# Changing a minibinder against a DUF4253 domain-containing protein

The starting design was a 71-residue helical minibinder that rested its second and third helices against the target, a DUF4253 domain-containing protein from the Terrabacteria group. All structures and outcomes described here were computed predictions, not experimental measurements.

Target sequence: MREISDAQRLVLDLMRHGNFNQFDGDAVADDLMQHSDLWIACWFGDHSMPLRSLANLSLYGSIHGDSLYVLTTEENWESLVSLAESWEYDEIYAVFQNSDTVLLIAGDETYTTDPETKQELENSMGYALETLSEDLNIPALVLLQIWWD

Starting binder: SKLTVRELMKRNLAILRRAVETGTDEDLIAGRRAANSIVILVEIAPEEVPQEDVDEFIRLYRAWLEEVRRR

Folding the sequences together gives this model.
Amino acid sequence: MREISDAQRLVLDLMRHGNFNQFDGDAVADDLMQHSDLWIACWFGDHSMPLRSLANLSLYGSIHGDSLYVLTTEENWESLVSLAESWEYDEIYAVFQNSDTVLLIAGDETYTTDPETKQELENSMGYALETLSEDLNIPALVLLQIWWD
Amino acid sequence: SKLTVRELMKRNLAILRRAVETGTDEDLIAGRRAANSIVILVEIAPEEVPQEDVDEFIRLYRAWLEEVRRR
Repeated sequence: MREISDAQRLVLDLMRHGNFNQFDGDAVADDLMQHSDLWIACWFGDHSMPLRSLANLSLYGSIHGDSLYVLTTEENWESLVSLAESWEYDEIYAVFQNSDTVLLIAGDETYTTDPETKQELENSMGYALETLSEDLNIPALVLLQIWWD
Repeated sequence: SKLTVRELMKRNLAILRRAVETGTDEDLIAGRRAANSIVILVEIAPEEVPQEDVDEFIRLYRAWLEEVRRR
């Protein structure tokens, strides 16, 4: 089990106070902490509407967004999806360093969806997966967006 | 061009600091993305990030949250 930095712990602790949809922040944060070897980093927010995330935070006085983002690897992403099954998410998008394929997981089904979604998810972390992999020498990256309606 | 982890941390901390200082919507949005980038860097390359930078991030992120709450 990997030791989590103080920065990542702050994000997880703030996530426990998240108030969006069916999201149980304590359960999700506990699971992520207990399975830290399955992921590299995680954060939350609305990647498609950054101003909306700010408005929600301002309006409700807490961290609001509709999504959890988890940076992981081709080795571990399916195990993360299995872990998330208890989180009552509505959709998971998976984007891959080495492919333009974007997977959408919803209701026990997996679909291929619009490849432009990859750029949208990469914007949430400020990097293209290929660039991050090259700059930090970490191969075979996968980014998950876990969304609660 | 390739930046080191230390240089990326410095750049992202500066963006987050600017967001706290100015409090404009544009800067607060940029600060959010910078904060996400910092978390990634600290988790991927902890040996390249001094604890003082992590401590600065924690202080700035809390200040950023407070600035957003005023909106």

On helix 2, binder Ile40 and Ile44 covered a hydrophobic patch that included target Trp43, Met125, Leu132 and Leu136, while binder Glu43 reached the target's N-terminal segment. Helix 3 ran past target Ala7, Leu10 and Leu14 toward Leu54. This design was the first lead.

## 1. R33L/L41V/I44Q

In silico, the affinity of R33L/L41V/I44Q declined relative to the starting design. Binder Arg33 and Leu41 had only grazed the target, whereas Ile44 had nestled among target Ile40, Leu132, Leu136 and Ile138. Polar glutamine probably suited that greasy patch poorly, though no reliable pose emerged and the changes were not separated.

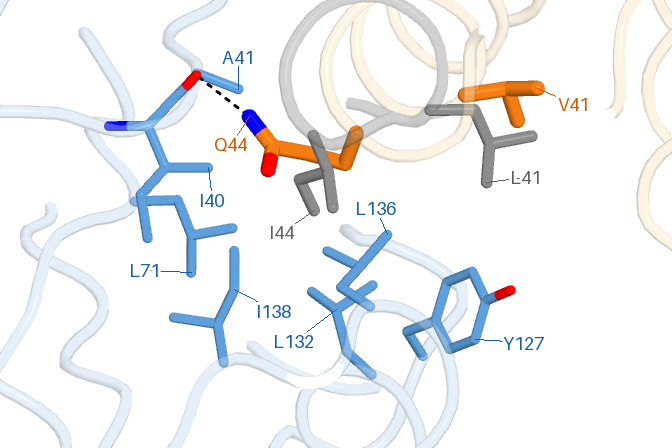
I44Q and L41V, with old side chains gray and new ones orange, near target Ile40, Tyr127, Leu132 and Leu136 in blue. Dashes in these pictures mark polar contacts in a single prediction; some don't hold up in repeat predictions, and the text doesn't count them.

## 2. I40L

The prediction was that I40L weakened binding. Binder Ile40 had packed against target Trp43, Met125 and Leu132; the variant could not be placed with confidence. Leucine has the same size but branches differently, suggesting that shape mattered here as well as hydrophobicity.

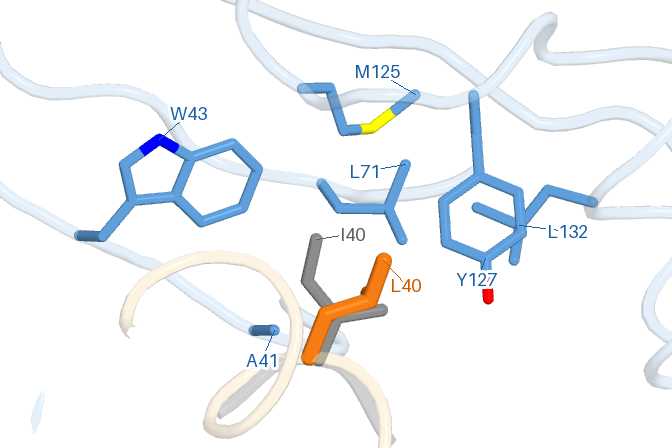
I40L beside target Trp43, Met125 and Leu132.

## 3. R32F/V42L/R62E

With R32F/V42L/R62E, binding was expected to decrease relative to the current lead. Binder Arg32 had hydrogen-bonded to the backbone of target Phe44, which a phenylalanine side chain cannot do. Binder Val42 and Arg62 had been peripheral, making that bond a plausible loss, but the new arrangement was uncertain.

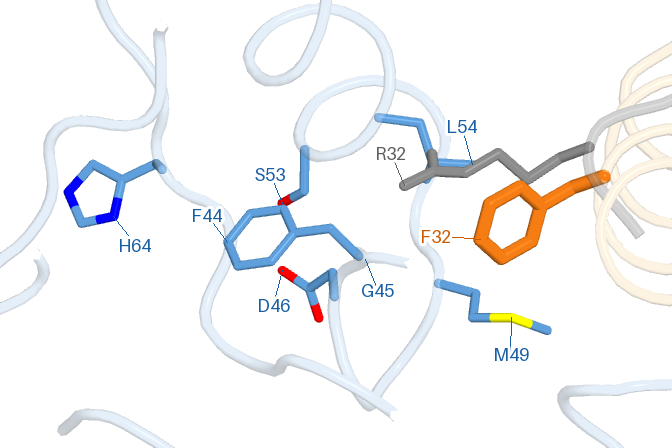
R32F near target Phe44, Gly45 and Asp46.

## 4. L41P/E43K/R71Y

Had L41P/E43K/R71Y been adopted, the predicted hold on the target would have been far weaker. Binder Glu43 had formed a salt bridge with target Arg2, and binder Arg71 a backbone hydrogen bond to target Ser58. No dependable pose remained. Charge reversal may have hurt, and proline, lacking a backbone amide hydrogen, may have distorted helix 2.

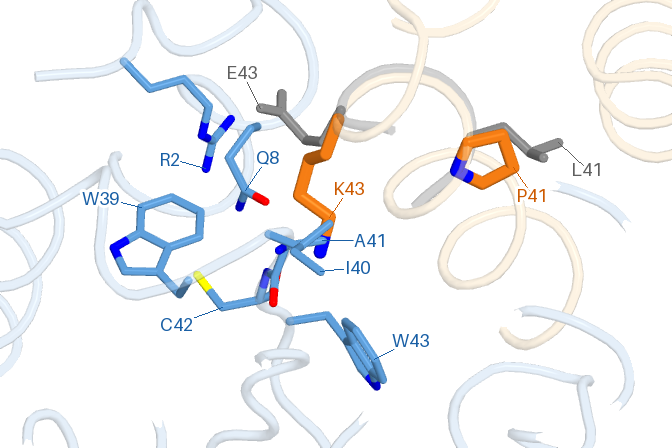
E43K and L41P laid onto the earlier pose, near target Arg2, Gln8 and Trp39.

## 5. I40F

Computed affinity for I40F fell far below the current lead's. Its contacts could not be established, but the ring was probably too bulky for the space between target Trp43, Met125 and Leu132. Together with I40L, this suggested a pocket closely fitted to isoleucine.

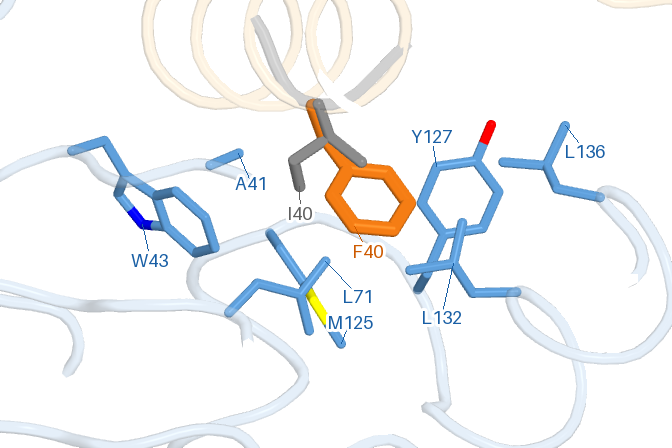
I40F overlaid on the earlier pose, among target Trp43, Leu71, Met125 and Leu132.

## 6. R32I/Y61F/L65Q

R32I/Y61F/L65Q was predicted to weaken binding. It removed binder Arg32's hydrogen-bonding group, took the hydroxyl from binder Tyr61 beside target Leu10, and put a polar residue where binder Leu65 had met target Leu14 and Ile63. Any of these could have contributed, and the binding geometry was unresolved.

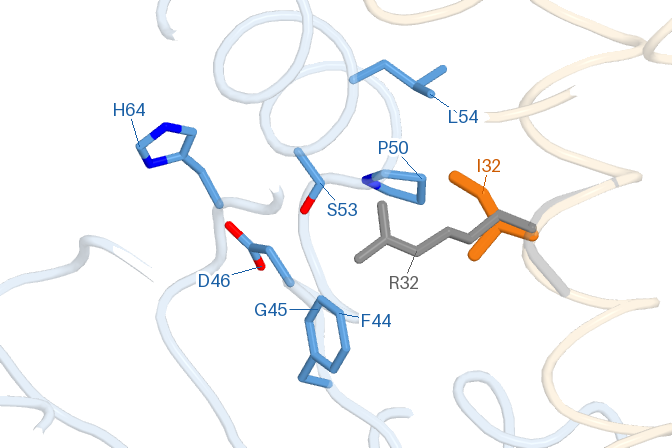
R32I superimposed on the earlier pose, near target Phe44, Pro50 and Leu54.

## 7. I29M/N36Y/W64Y

Once I29M/N36Y/W64Y was introduced, binding was expected to drop sharply. Binder Ile29 and Trp64 had both touched target Leu54, and binder Asn36 had lain against target Trp43. The much larger tyrosine may have crowded that tryptophan, although no trustworthy pose was available to check this.

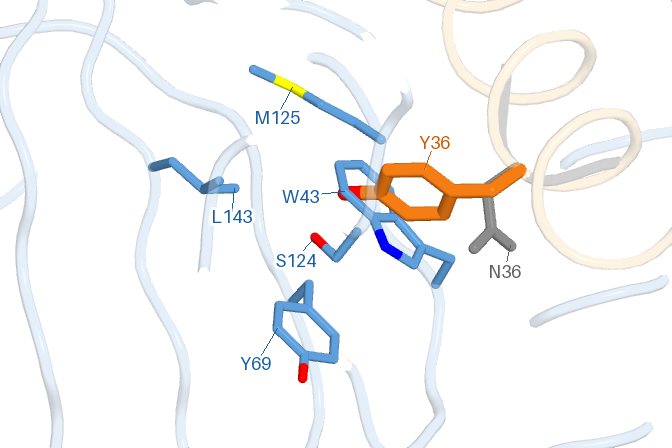
N36Y laid onto the earlier pose, beside target Trp43, Ser124 and Met125.

## 8. V39P/E43R/R71A

With V39P/E43R/R71A in place, the modelled hold on the target was weaker. Binder Val39 had leaned on target Gln8, next to binder Glu43's bonds with target Arg2 and Ser5. The variant's placement was unclear, but another proline within helix 2 was a reasonable suspect.

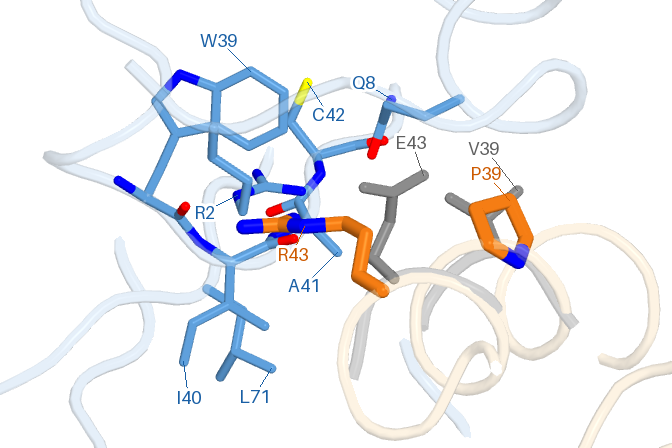
E43R and V39P overlaid on the earlier pose, near target Arg2, Gln8 and Ala41.

## 9. L8N/R33Y/E43Y

In silico, the affinity of L8N/R33Y/E43Y declined steeply, leaving the starting design as the current lead. Binder Leu8 and Arg33 had scarcely reached the target. Tyrosine may have fitted poorly in binder Glu43's place, or polar Asn8 may have unsettled the binder's fold; no convincing pose distinguished these possibilities.

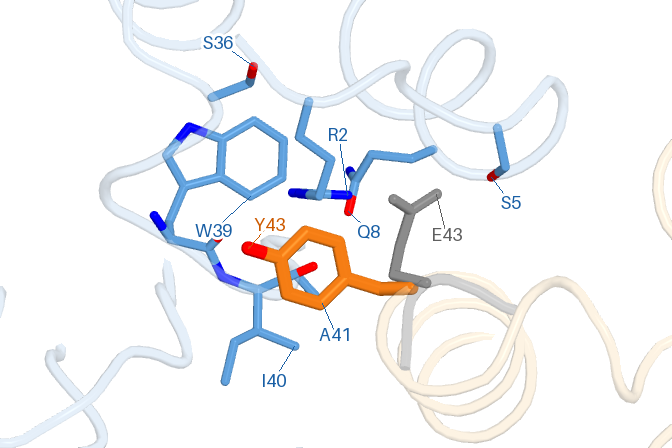
E43Y superimposed on the earlier pose, near target Arg2, Ser5 and Trp39.

## 10. I29E/S37R/V42S

I29E/S37R/V42S was predicted to strengthen binding, and it became the current lead. Binder Ser37 had hydrogen-bonded to the backbone of target Met125; arginine instead bonded to that of Gly126 and lay along Gly126 and Tyr127. Binder Arg33 also gained contact with this loop, while Ser42 stayed marginal. These gains may have outweighed the loss of binder Ile29's packing against target Pro50, Leu51 and Leu54, though no change was tested alone.

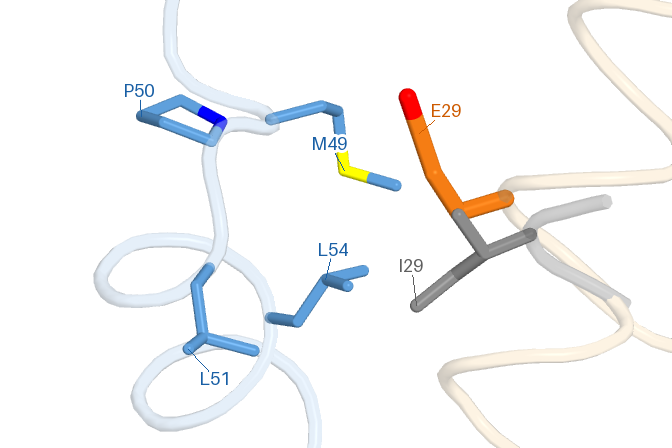
I29E near target Pro50, Leu51 and Leu54.

## 11. V39I

With V39I, binding was expected to increase over the current lead, and the change was carried forward. Isoleucine kept valine's contact with target Gln8 and also reached Val11, so its extra carbon probably filled spare hydrophobic space. Nearby, binder Asn36 gained a hydrogen bond to the backbone of target Met125.

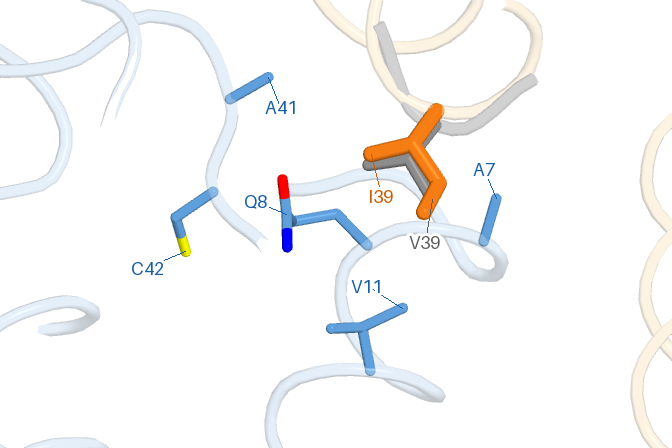
V39I beside target Gln8 and Val11.

## 12. E43R

Had E43R been adopted, the target would have been held about equally tightly, by prediction, so the current lead stayed. Arginine gave up the salt bridge and brought like charge near target Arg2. However, it hydrogen-bonded to the backbone of target Glu3, Ser36, Trp39 and Ile40, and binder Ser42 bonded to target Ser5. Gains and losses apparently cancelled, suggesting that the salt bridge was replaceable.

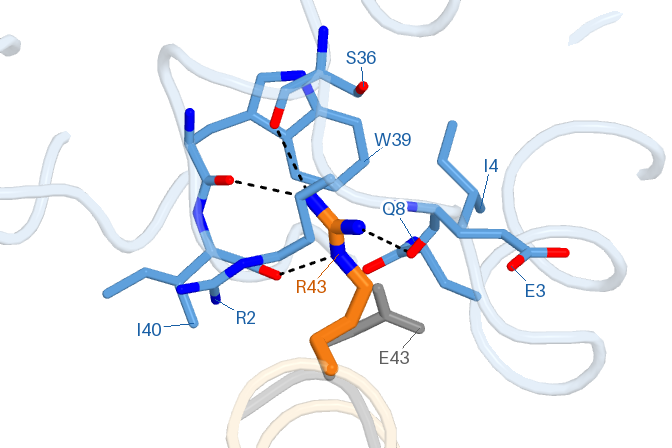
E43R among target Arg2, Glu3, Trp39 and Ile40.

## 13. L8M/R33T/S42Q

The computed affinity of L8M/R33T/S42Q was far below the current lead's. Binder Arg33 had rested on target Gly126, while binder Leu8 and Ser42 made only glancing contacts. Threonine, shorter and less favorable in helices, may have lost that reach, but without a credible pose the cause remained open.

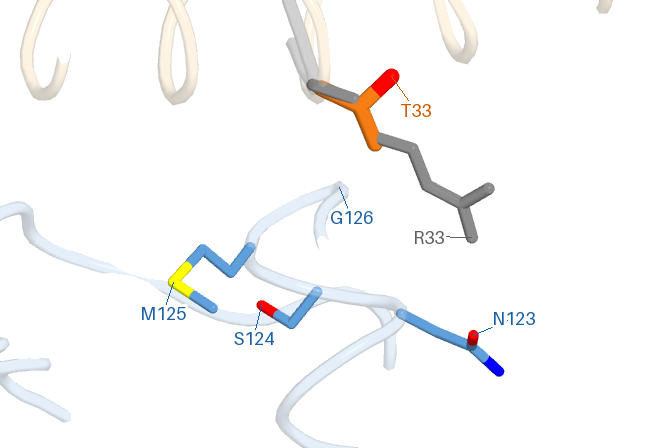
R33T near target Asn123, Ser124, Met125 and Gly126.

## 14. E29Q/N36M/I40K

The prediction was that E29Q/N36M/I40K greatly weakened binding. In the current lead, binder Glu29 touched target Pro50, and binder Asn36 bonded to the backbone of target Ser124 and Met125. Methionine lacked asparagine's amide, while lysine brought charge to binder Ile40's hydrophobic seat. Both were plausible penalties, although the variant had no well-defined placement.

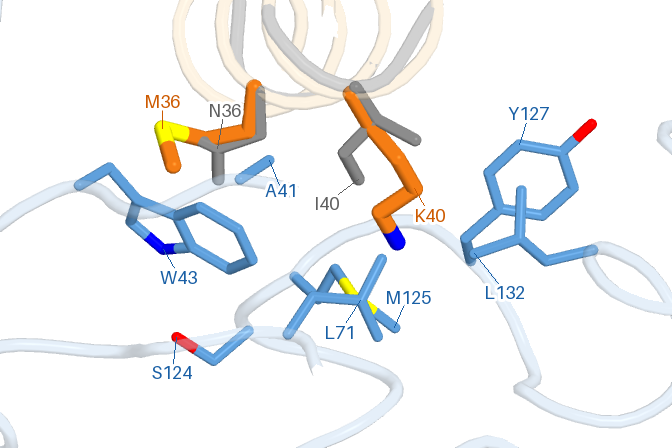
I40K and N36M laid onto the earlier pose, near target Trp43, Leu71, Met125 and Leu132.

## 15. K2E/L28I/I58V

Once K2E/L28I/I58V was made, binding was expected to decrease greatly. Binder Glu2 lost lysine's contact with target Asp135, perhaps through charge repulsion, and binder Asn36 lost its bond to target Met125. Binder Val58 still met target Asp6 and Leu10, and binder Ile28 brushed target Leu51. These modest shifts did not fully explain so large a drop.

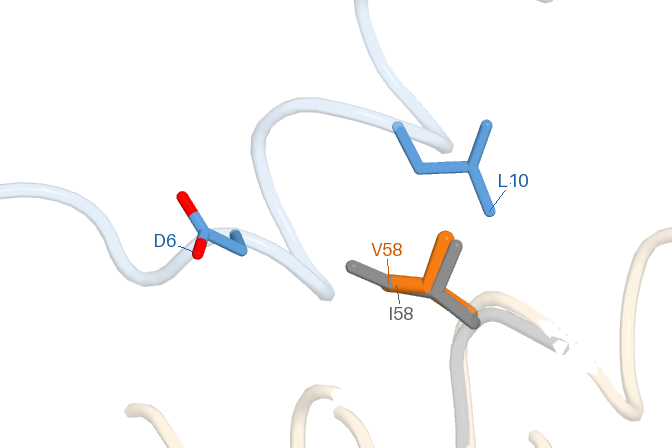
I58V beside target Asp6 and Leu10.

## 16. I39V/L41K/F57Y

Adopting I39V/L41K/F57Y would have left a much weaker predicted hold on the target. It undid the favorable V39I, added charge where binder Leu41 now met target Leu136, and added a hydroxyl to binder Phe57 beside target Ala7. Each could have eroded hydrophobic packing, though the new contacts were uncertain.

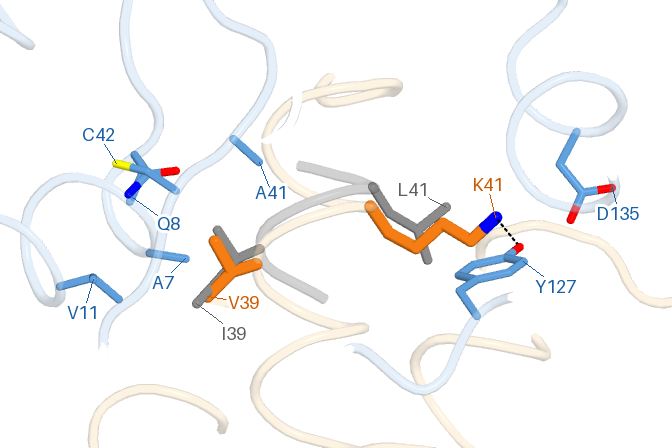
I39V and L41K with target Gln8, Val11, Tyr127 and Asp135.

## 17. E43M/W64F/V68L

In silico, the affinity of E43M/W64F/V68L improved greatly over the current lead, and all three changes were kept. Binder Met43 traded glutamate's polar bonds for broader packing, adding target Ile4 and Trp39, while binder Ser42 hydrogen-bonded to target Ser5. Binder Phe64 only skimmed target Leu54, where tryptophan had packed, but binder Leu68 covered target Leu51 and Leu54 instead of valine's partner, Ala55. Better hydrophobic fit at either site could have explained the gain.

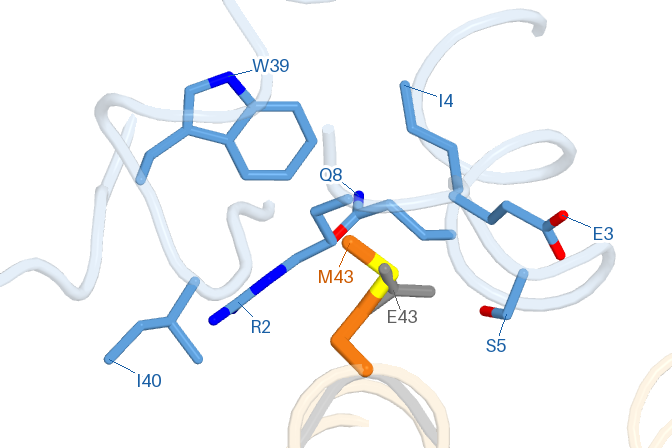
E43M among target Arg2, Ile4, Gln8 and Trp39.

## What this target wants from a binder

Design 17 was the best overall, carrying I29E/S37R/V39I/V42S/E43M/W64F/V68L, and was predicted to bind far better than the start, with a confidently modelled interface.

Final binder: SKLTVRELMKRNLAILRRAVETGTDEDLEAGRRAANRIIILSMIAPEEVPQEDVDEFIRLYRAFLEELRRR

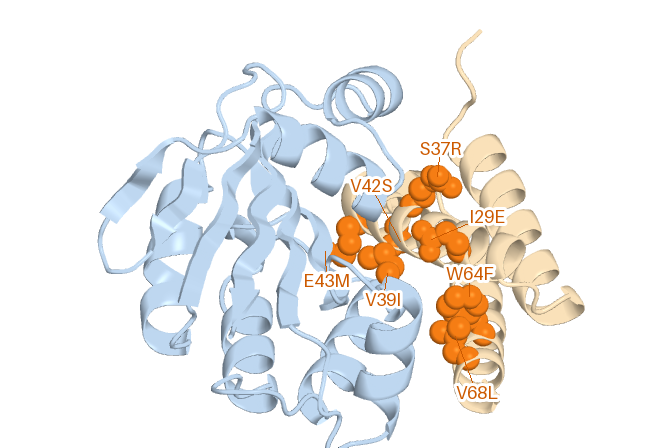
The final complex, with the target pale blue, the binder pale orange and side chains that differ from the start as orange spheres.

The predictions favored a hydrophobic center on binder helix 2. The clearest evidence supported Ile39, reaching target Val11, and Ile40, fitted against target Trp43 and Leu132, with binder Leu41 and Ile44 extending the patch. Alongside, they favored hydrogen-bond donors, binder Asn36 and Arg32, Arg33 and Arg37, facing the target backbone from Asn123 to Gly126.

Evidence from combined changes also favored flexible, nonpolar Met43 and small, polar Ser42 on the binder, facing the target's N-terminal segment, and binder Leu68, accompanied by Phe64, over target Leu51 and Leu54. Binder Phe57, Ile58 and Tyr61 supplied nonpolar packing along the target's first helix.

The predictions disfavored reshaping or enlarging binder Ile40. Less directly, they argued against proline in helix 2, bulky replacements for binder Asn36, polar or charged residues at binder positions 40, 41 and 44, and an acidic residue facing target Asp135.